User: How does a nanobody grip a site that mixes aromatic rings, which favor burial, with charged groups, which need water or a partner? The target is a chitin-binding type-4 domain-containing protein from Pancrustacea.

Target: MSYTQCLIVLLSINIRNWQVEAHGRLLEPPMRASIWRFPEFDHLNPPVEYDDDAFWCGNMVTQHNQNGGKCGVCGDNWADKAPRSHEDGGTYGKGIIVRNYTAGQVIPIKVELTGAHDGYFEYRICPRNSRSDPETEECFKKNILHHADGSGTKQPASRRKGLYVTKLKLPFTIKCTRCVLQWHYLTGNNWGNCGNGTNAVGCGPQETFRGCADIGIY

Starting nanobody: EVQLVESGGGLVQPGGSLRLSCAASGFTSSDYADHWVRQAPGKGLEWIGRIKSDGSIRYAPSLKSLVTISRDNSKNTLYLQMNSLRAEDTATYYCVRMVYLGGVYFHDHWGQGTTVTVSS

A model of the two together, with the target as the first chain:
């Protein structure tokens, strides 16, 4: 490796390592930004998003200092004009239904963490039947999905990179032809005020990651 | 040990052409997709196109008429031909090999990058 190649590598690695330590993507069901990785969708020519593991609300500063803790429902910078890039109608929100399920079904979930910072995942569903139906924080917050094993609504993450799997029980009461499944990752690796007179890692503002997948439930 | 090494970058005048190479070694999978990706100074990653192990090629729509991707299987080398270069094409160019596994292309393997500067 030449001296010039070594310098380029070091600079690139250093910049990436300093800016973002957590990264992840929803692979099953395939999220909007990641469907291009799946041969089953090649015929649809989905747009390529190489940073499909970096939907962190812009960044920690943007989310918390500039936007009051708010995040786009699919991981975009909240301040971006709607429809944001990963929302329905945006660059990656092409309306491609990636999976069809039956109401009440136990469904498999796979998340790949490429940078793992403790915390937990939560999964939410926004029931929709047309592309004009709202895709809002309120819609997602009403429908937090439970794990099929009865462990609740949160899936613990650790510092281990790689695949995290779970199974979710879809409610019998939700049917929608254009539902949106949200993967929501709240990290636990940042120092902050715990609100009880102490400070610790995992307290205060944390990084948020989100991904959205288009699914049918019948 | 898997490795991707880009070469062929340098200084080129506007309107010029350049051919980048990416030599791959150490890979054992026969089912993969090779991508060209670039990053202009101060900007995010921009996908250029990809060629799969079966020979199928796809380009970013905005670059389709300006670039050609090819591969020489005997040398295990990926190529990017760029024509009619403009200052906005100044970037570090990366090759990325994605290995097919479990119904999806992932395990992204990155080259070190080669820098192209378009300047008069």
């Amino acid at each position: 490796m030449s001296y010039t190649q070594c310098l380029i590598v070091l600079l690139s690695i250093n910049i990436r390592n300093w800016q973002v330590e957590a990264h992840g993507r929803l692979l099953e069901p395939p999220m909007r930004a990641s469907i291009w990785r799946f041969p089953e969708f090649d015929h649809l020519n989905p747009p390529v998003e190489y940073d499909d593991d970096a939907f962190w609300c812009g960044n920690m500063v943007t989310q918390h200092n500039q936007n009051g803790g708010k995040c786009g429902v699919c991981g975009d910078n909240w301040a971006d004009k709607a429809p944001r890039s990963h929302e329905d109608g945006g660059t990656y929100g092409k309306g491609i239904i990636v999976r069809n399920y039956t109401a009440g079904q136990v469904i498999p979930i796979k998340v790949e963490l490429t940078g793992a910072h403790d915390g937990y995942f939560e999964y939410r569903i926004c029931p929709r039947n047309s592309r004009s139906d709202p895709e809002t924080e309120e819609c997602f917050k009403k429908n937090i999905l439970h794990h099929a094993d009865g462990s609740g609504t949160k899936q613990p993450a650790s510092r281990r990179k790689g695949l995290y799997v779970t199974k979710l029980k879809l409610p019998f009461t939700i049917k929608c032809t254009r539902c949106v499944l949200q993967w929501h990752y709240l990290t636990g690796n940042n120092w902050g005020n715990c609100g009880n007179g102490t400070n610790a890692v995992g307290c205060g503002p944390q990084e948020t990651f989100r991904g959205c997948a288009d699914i049918g439930i019948y | 040990e898997v490795q991707l090494v880009e070469s062929g970058g340098g200084l080129v005048q506007p309107g010029g052409s350049l051919r980048l190479s990416c030599a791959a070694s150490g890979f054992t999978s026969s089912d993969y997709a090779d991508h060209w990706v670039r990053q202009a100074p101060g900007k995010g990653l921009e996908w250029i196109g990809r060629i799969k192990s079966d020979g199928s090629i796809r380009y970013a729509p905005s670059l389709k008429s300006l670039v050609t991707i090819s591969r020489d299987n005997s040398k295990n080398t990926l190529y990017l031909q760029m024509n009619s270069l403009r200052a906005e094409d100044t970037a570090t160019y990366y090759c990325v090999r994605m290995v097919y596994l479990g119904g999806v292309y992932f395990h992204d393997h990155w080259g070190q990058g080669t820098t192209v500067t378009v300047s008069s």

Advisor: The starting design packs against target Trp36, Pro39 and Tyr50 and forms salt bridges with target Arg37 and Asp42. Structures and outcomes alike are computed, not measured, with each effect drawn from comparing predicted interfaces. Numbering runs sequentially along each chain, and mutations are always in the binder.

User: Met98 in CDR3 rests against target Trp36 and Tyr50, while Gly103 grazes target Phe38 and Pro39. Does Met98→Arg + Gly103→Glu leave predicted binding unchanged?

Advisor: No, predicted binding goes down, and no reliable pose emerges. Placing charges beside nonpolar groups may be costly. The starting sequence remains the working design.

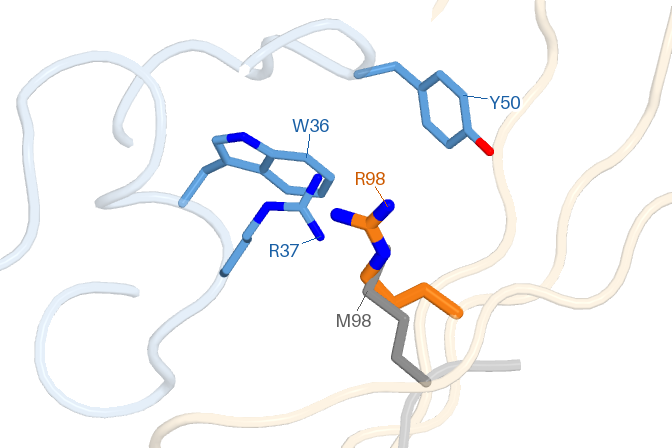
Met98→Arg, with the old side chain gray, the new one orange, and target Trp36, Arg37 and Tyr50 blue. In every panel, a dashed line is a polar contact in that particular model; the discussion ignores those that don't recur across predictions.

User: So if I introduce Met98→Leu + Val99→Glu, changing that same methionine and a valine with no steady target contact, does predicted binding go down?

Advisor: No, it is predicted to go up, and this becomes the working design. The pose shifts, Leu98 touches target Trp36 but not Tyr50, and Glu99 makes no lasting contact. Leucine may suit the indole ring, but neither mutation can be credited alone.

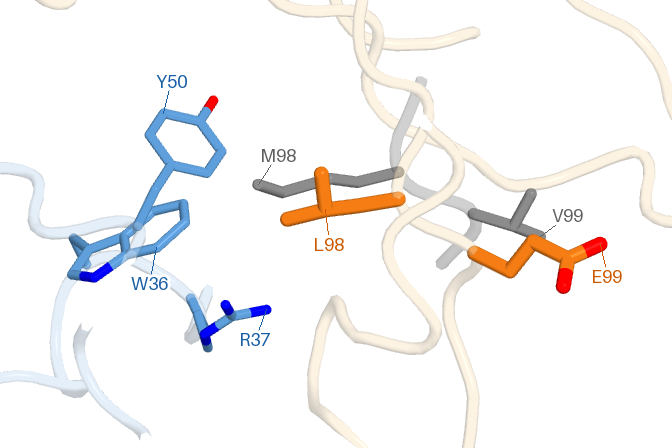
Met98→Leu + Val99→Glu, with target Trp36, Arg37 and Tyr50.

User: Binder Tyr105 hydrogen-bonds through its backbone to target Arg37 and leans on both that arginine and target Pro39. Binder Asp108 salt-bridges the same arginine. Does Tyr105→Phe + Asp108→Tyr leave predicted affinity intact?

Advisor: No, predicted affinity drops sharply, and the binder's placement becomes uncertain. Losing the charge pair is a likely cause, since phenylalanine could still make the backbone bonds.

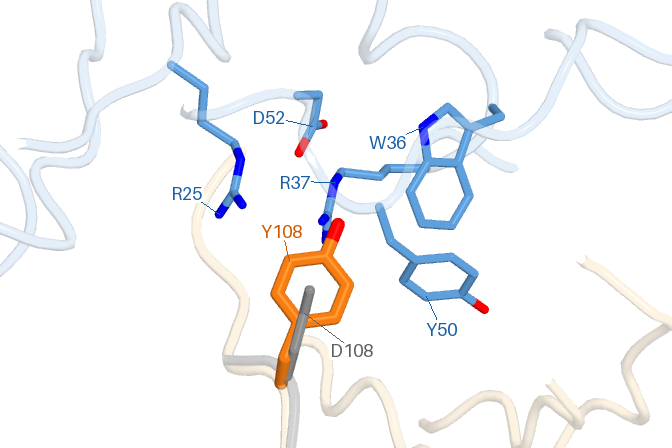
Asp108→Tyr laid onto the working design's pose, with target Arg25, Trp36, Arg37 and Tyr50.

User: Leu98 contacts target Trp36, and Gly102 brushes target Lys110. Is the Leu98→Ile + Gly102→Asp variant predicted to bind more tightly than the working design?

Advisor: No, about as tightly in the prediction, so neither mutation is kept. Ile98 reaches target Trp36 and Tyr50, Asp102 only skims the lysine, and binder Phe106 loses contact with target Glu112. Gains and losses may cancel.

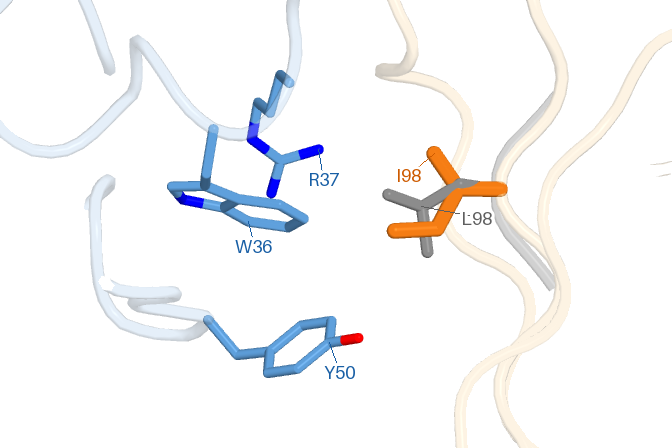
Leu98→Ile, with target Trp36, Arg37 and Tyr50.

User: His35 in CDR1 sits against target Trp36 and Tyr50, hydrogen-bonding to the latter. Phe106 in CDR3 covers target Leu27, Glu112 and Leu163. Give a verdict on His35→Met + Phe106→Tyr: tighter, looser, or the same predicted binding?

Advisor: Tighter, as modelled, and both mutations join the working design. Met35 keeps target Trp36, and Tyr106 keeps target Leu27 and Glu112. Binder Leu45 takes over from binder Trp110 against target Tyr50, adding a backbone hydrogen bond. That rearrangement may help, though the contacts don't single out a cause.

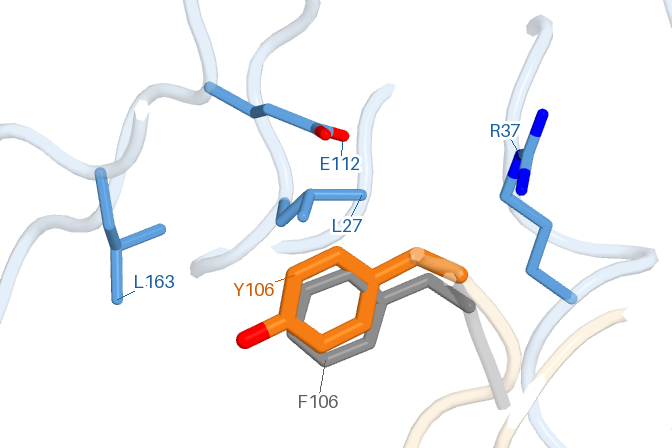
Phe106→Tyr, with target Leu27, Arg37, Glu112 and Leu163.

User: Ser29 in CDR1 has no stable target contact, while Tyr105 holds target Arg37 and Pro39. Does Ser29→Phe + Tyr105→Asp leave predicted binding unchanged?

Advisor: No, predicted binding falls steeply, with no dependable pose. Aspartate probably cannot replace a ring lying against proline, although Phe29 may contribute.

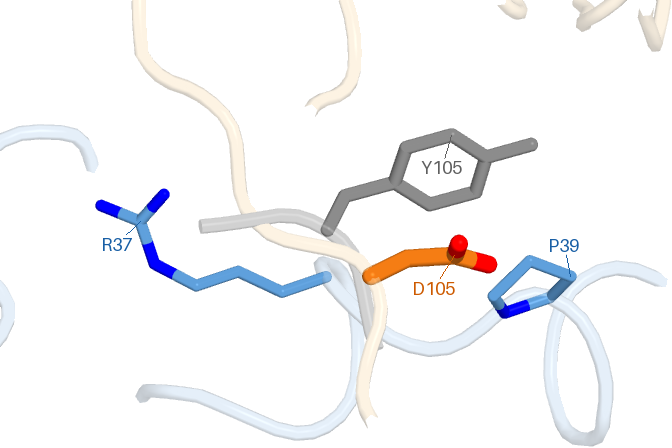
Tyr105→Asp, with target Arg37 and Pro39.

User: So if I introduce Asp108→Thr alone, replacing the salt-bridge partner of target Arg37, does predicted binding go down?

Advisor: Yes, it is predicted to drop greatly, and no clear pose remains. This variant isolates position 108: threonine can hydrogen-bond but is neutral, which suggests that the arginine needs a negative partner.

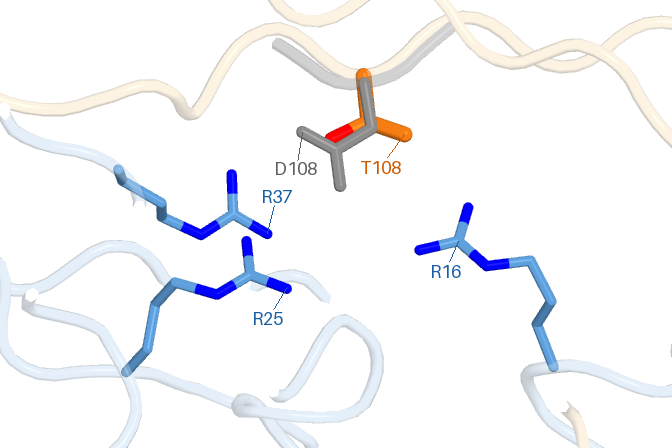
Asp108→Thr laid onto the working design's pose, with target Arg16, Arg25 and Arg37.

User: Arg58 in CDR2 lies along target Asn45, hydrogen-bonding to it and to the backbone of target Pro46. Leu98 meets target Trp36. Does Arg58→Asn + Leu98→Trp leave predicted affinity intact?

Advisor: No, computed affinity drops heavily, and the binder cannot be placed with confidence. Tryptophan may be too bulky at 98, but the two effects are not separated.

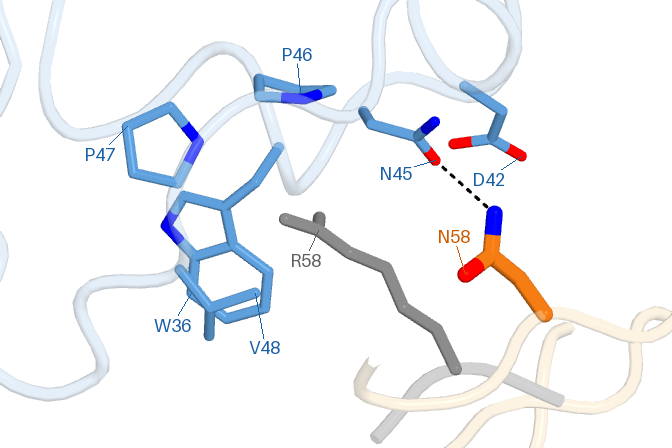
Arg58→Asn, with target Asp42, Asn45, Pro46 and Val48.

User: Ala33 in CDR1 has no consistent target contact, and Leu98 still rests on target Trp36. Is Ala33→Val + Leu98→Gln expected to bind more tightly than the working design?

Advisor: No, it is expected to bind less tightly. Val33 gains no steady contact and Gln98 still touches the tryptophan, so the contacts don't explain the loss. A polar amide may suit that ring less well than leucine.

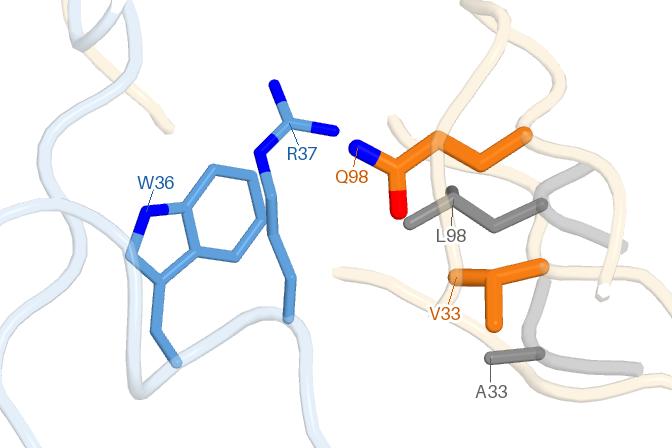
Ala33→Val + Leu98→Gln, with target Trp36 and Arg37.

User: Take Arg58→Tyr + Leu98→Glu, at the same contacts with target Asn45, Pro46 and Trp36. Is predicted binding tighter, looser, or the same?

Advisor: Much looser, by prediction, with no trustworthy pose. Burying a carboxylate against tryptophan is a plausible penalty, though the share due to Tyr58 is unknown.

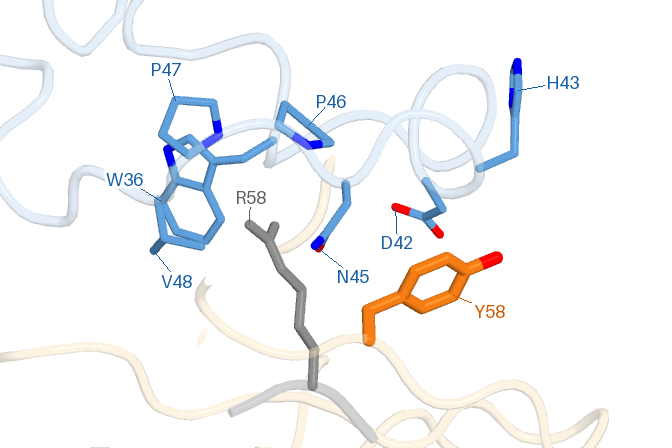
Arg58→Tyr, with target Asp42, His43, Asn45 and Pro46.

User: Does Leu98→Glu + Tyr105→Trp, replacing the partners of target Trp36, Arg37 and Pro39, leave predicted binding unchanged?

Advisor: No, predicted binding goes far down, and the pose is unresolved. The charge at 98 is again suspect, and the larger ring at 105 may also fit poorly.

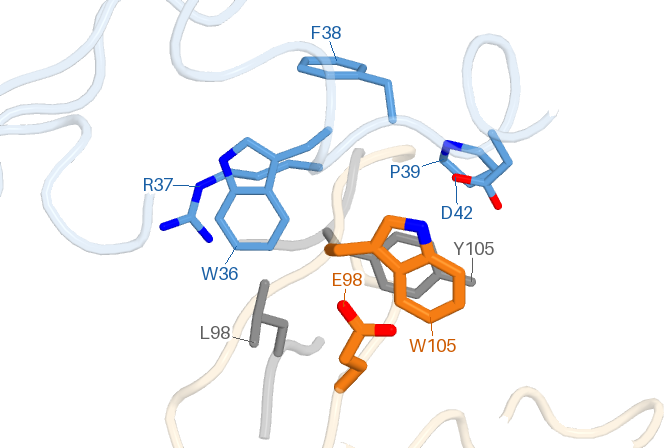
Leu98→Glu + Tyr105→Trp, with target Trp36, Arg37, Phe38 and Pro39.

User: So if I introduce Arg58→Tyr + Tyr105→Gln, where the old residues engage target Asn45 and Pro46, and target Arg37 and Pro39, respectively, does predicted binding go down?

Advisor: Yes, predicted binding drops sharply, without a settled pose. Losing the ring at 105 may loosen the loop's hold on target Arg37, though Tyr58 could also be responsible.

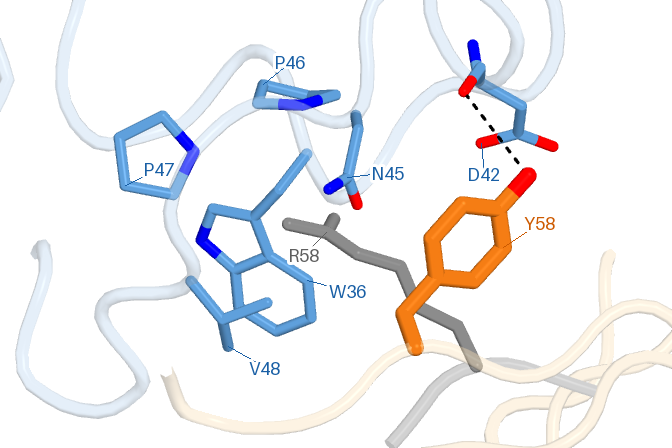
Arg58→Tyr, with target Trp36, Asp42, Asn45 and Pro46.

User: Arg58→Phe alone removes the side chain that hydrogen-bonds to target Asn45 and Pro46. Does it leave predicted affinity intact?

Advisor: Yes, predicted affinity is roughly intact, and the working design keeps Arg58. Phe58 settles against target Asp42 instead, so those hydrogen bonds appear replaceable. This points toward positions 98 and 105 in the earlier pairs, without clearing Asn58 or Tyr58.

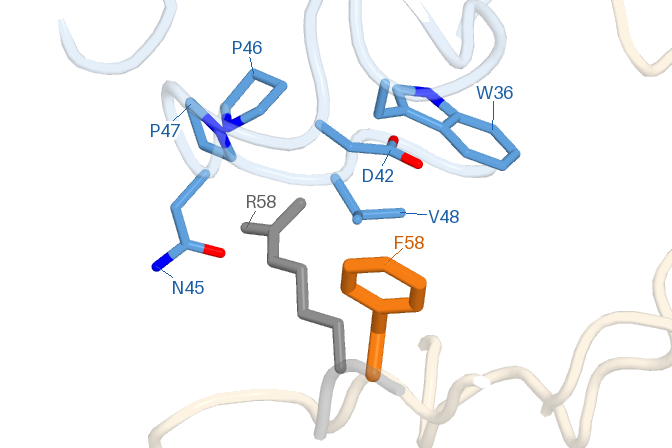
Arg58→Phe, with target Asp42, Asn45, Pro46 and Val48.

User: Binder Arg50 in CDR2 only just reaches target Asp42. Is the Arg50→Trp variant predicted to bind more tightly than the working design?

Advisor: Yes, more tightly in the prediction, and the mutation is carried forward. Trp50 packs against target Trp36, probably burying more nonpolar surface. Target Tyr50 gains contact with binder Met35 and Trp110, and trades its hydrogen bond with binder Leu45 for one with Trp110.

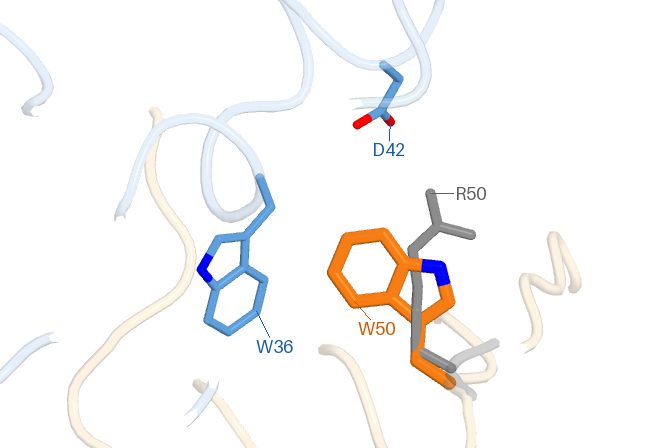
Arg50→Trp, with target Trp36 and Asp42.

User: Met35 now touches target Trp36 and Tyr50, and Tyr106 lies on target Leu27 and Glu112. Give a verdict on Met35→His + Tyr106→Leu: tighter, looser, or the same predicted binding?

Advisor: Tighter, as computed, so both are kept. His35 restores its hydrogen bond to target Tyr50, and Leu106 retains both neighbors. The pose shifts: binder Trp50 meets target Asp42, binder Leu45 leaves target Tyr50, and binder Arg58 loses its bonds to the target backbone. The restored bond may help, but an earlier variant improved while losing it, so the credit is uncertain.

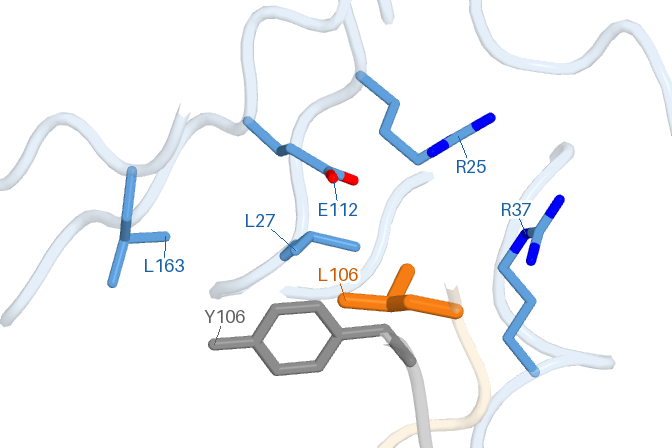
Tyr106→Leu, with target Leu27, Arg37, Glu112 and Leu163.

User: Which design ranks best overall?

Advisor: The one carrying Arg50→Trp + Met98→Leu + Val99→Glu + Phe106→Leu. It is predicted to bind far better than the start, with a confidently modelled interface.

Its sequence: EVQLVESGGGLVQPGGSLRLSCAASGFTSSDYADHWVRQAPGKGLEWIGWIKSDGSIRYAPSLKSLVTISRDNSKNTLYLQMNSLRAEDTATYYCVRLEYLGGVYLHDHWGQGTTVTVSS

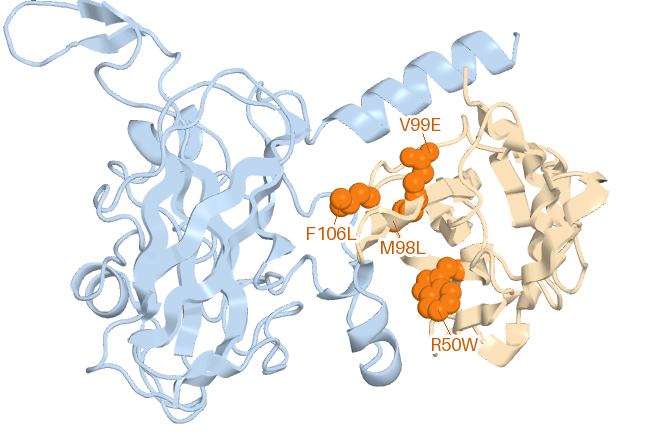
The whole complex, with the target pale blue, the binder pale orange, and side chains that differ from the start as orange spheres.

User: What does this target want from a binder?

Advisor: The predictions favor holding target Arg37 with binder Asp108 and the backbone of binder Tyr105, a residue that also covers target Pro39. Around target Trp36 and Tyr50, they favor a medium-sized nonpolar residue at binder position 98 and tryptophan at 50, supported by binder His35, Val37 and Trp110. Binder Lys52 pairs with target Asp42, though no variant tests it. Binder position 106 accepts leucine or an aromatic ring, and 58 accepts arginine or phenylalanine.

The clearest thing to avoid is losing the negative charge at 108. On the weaker evidence of paired mutations, the predictions also disfavor replacing Tyr105 or putting a charged, polar or very bulky side chain at 98.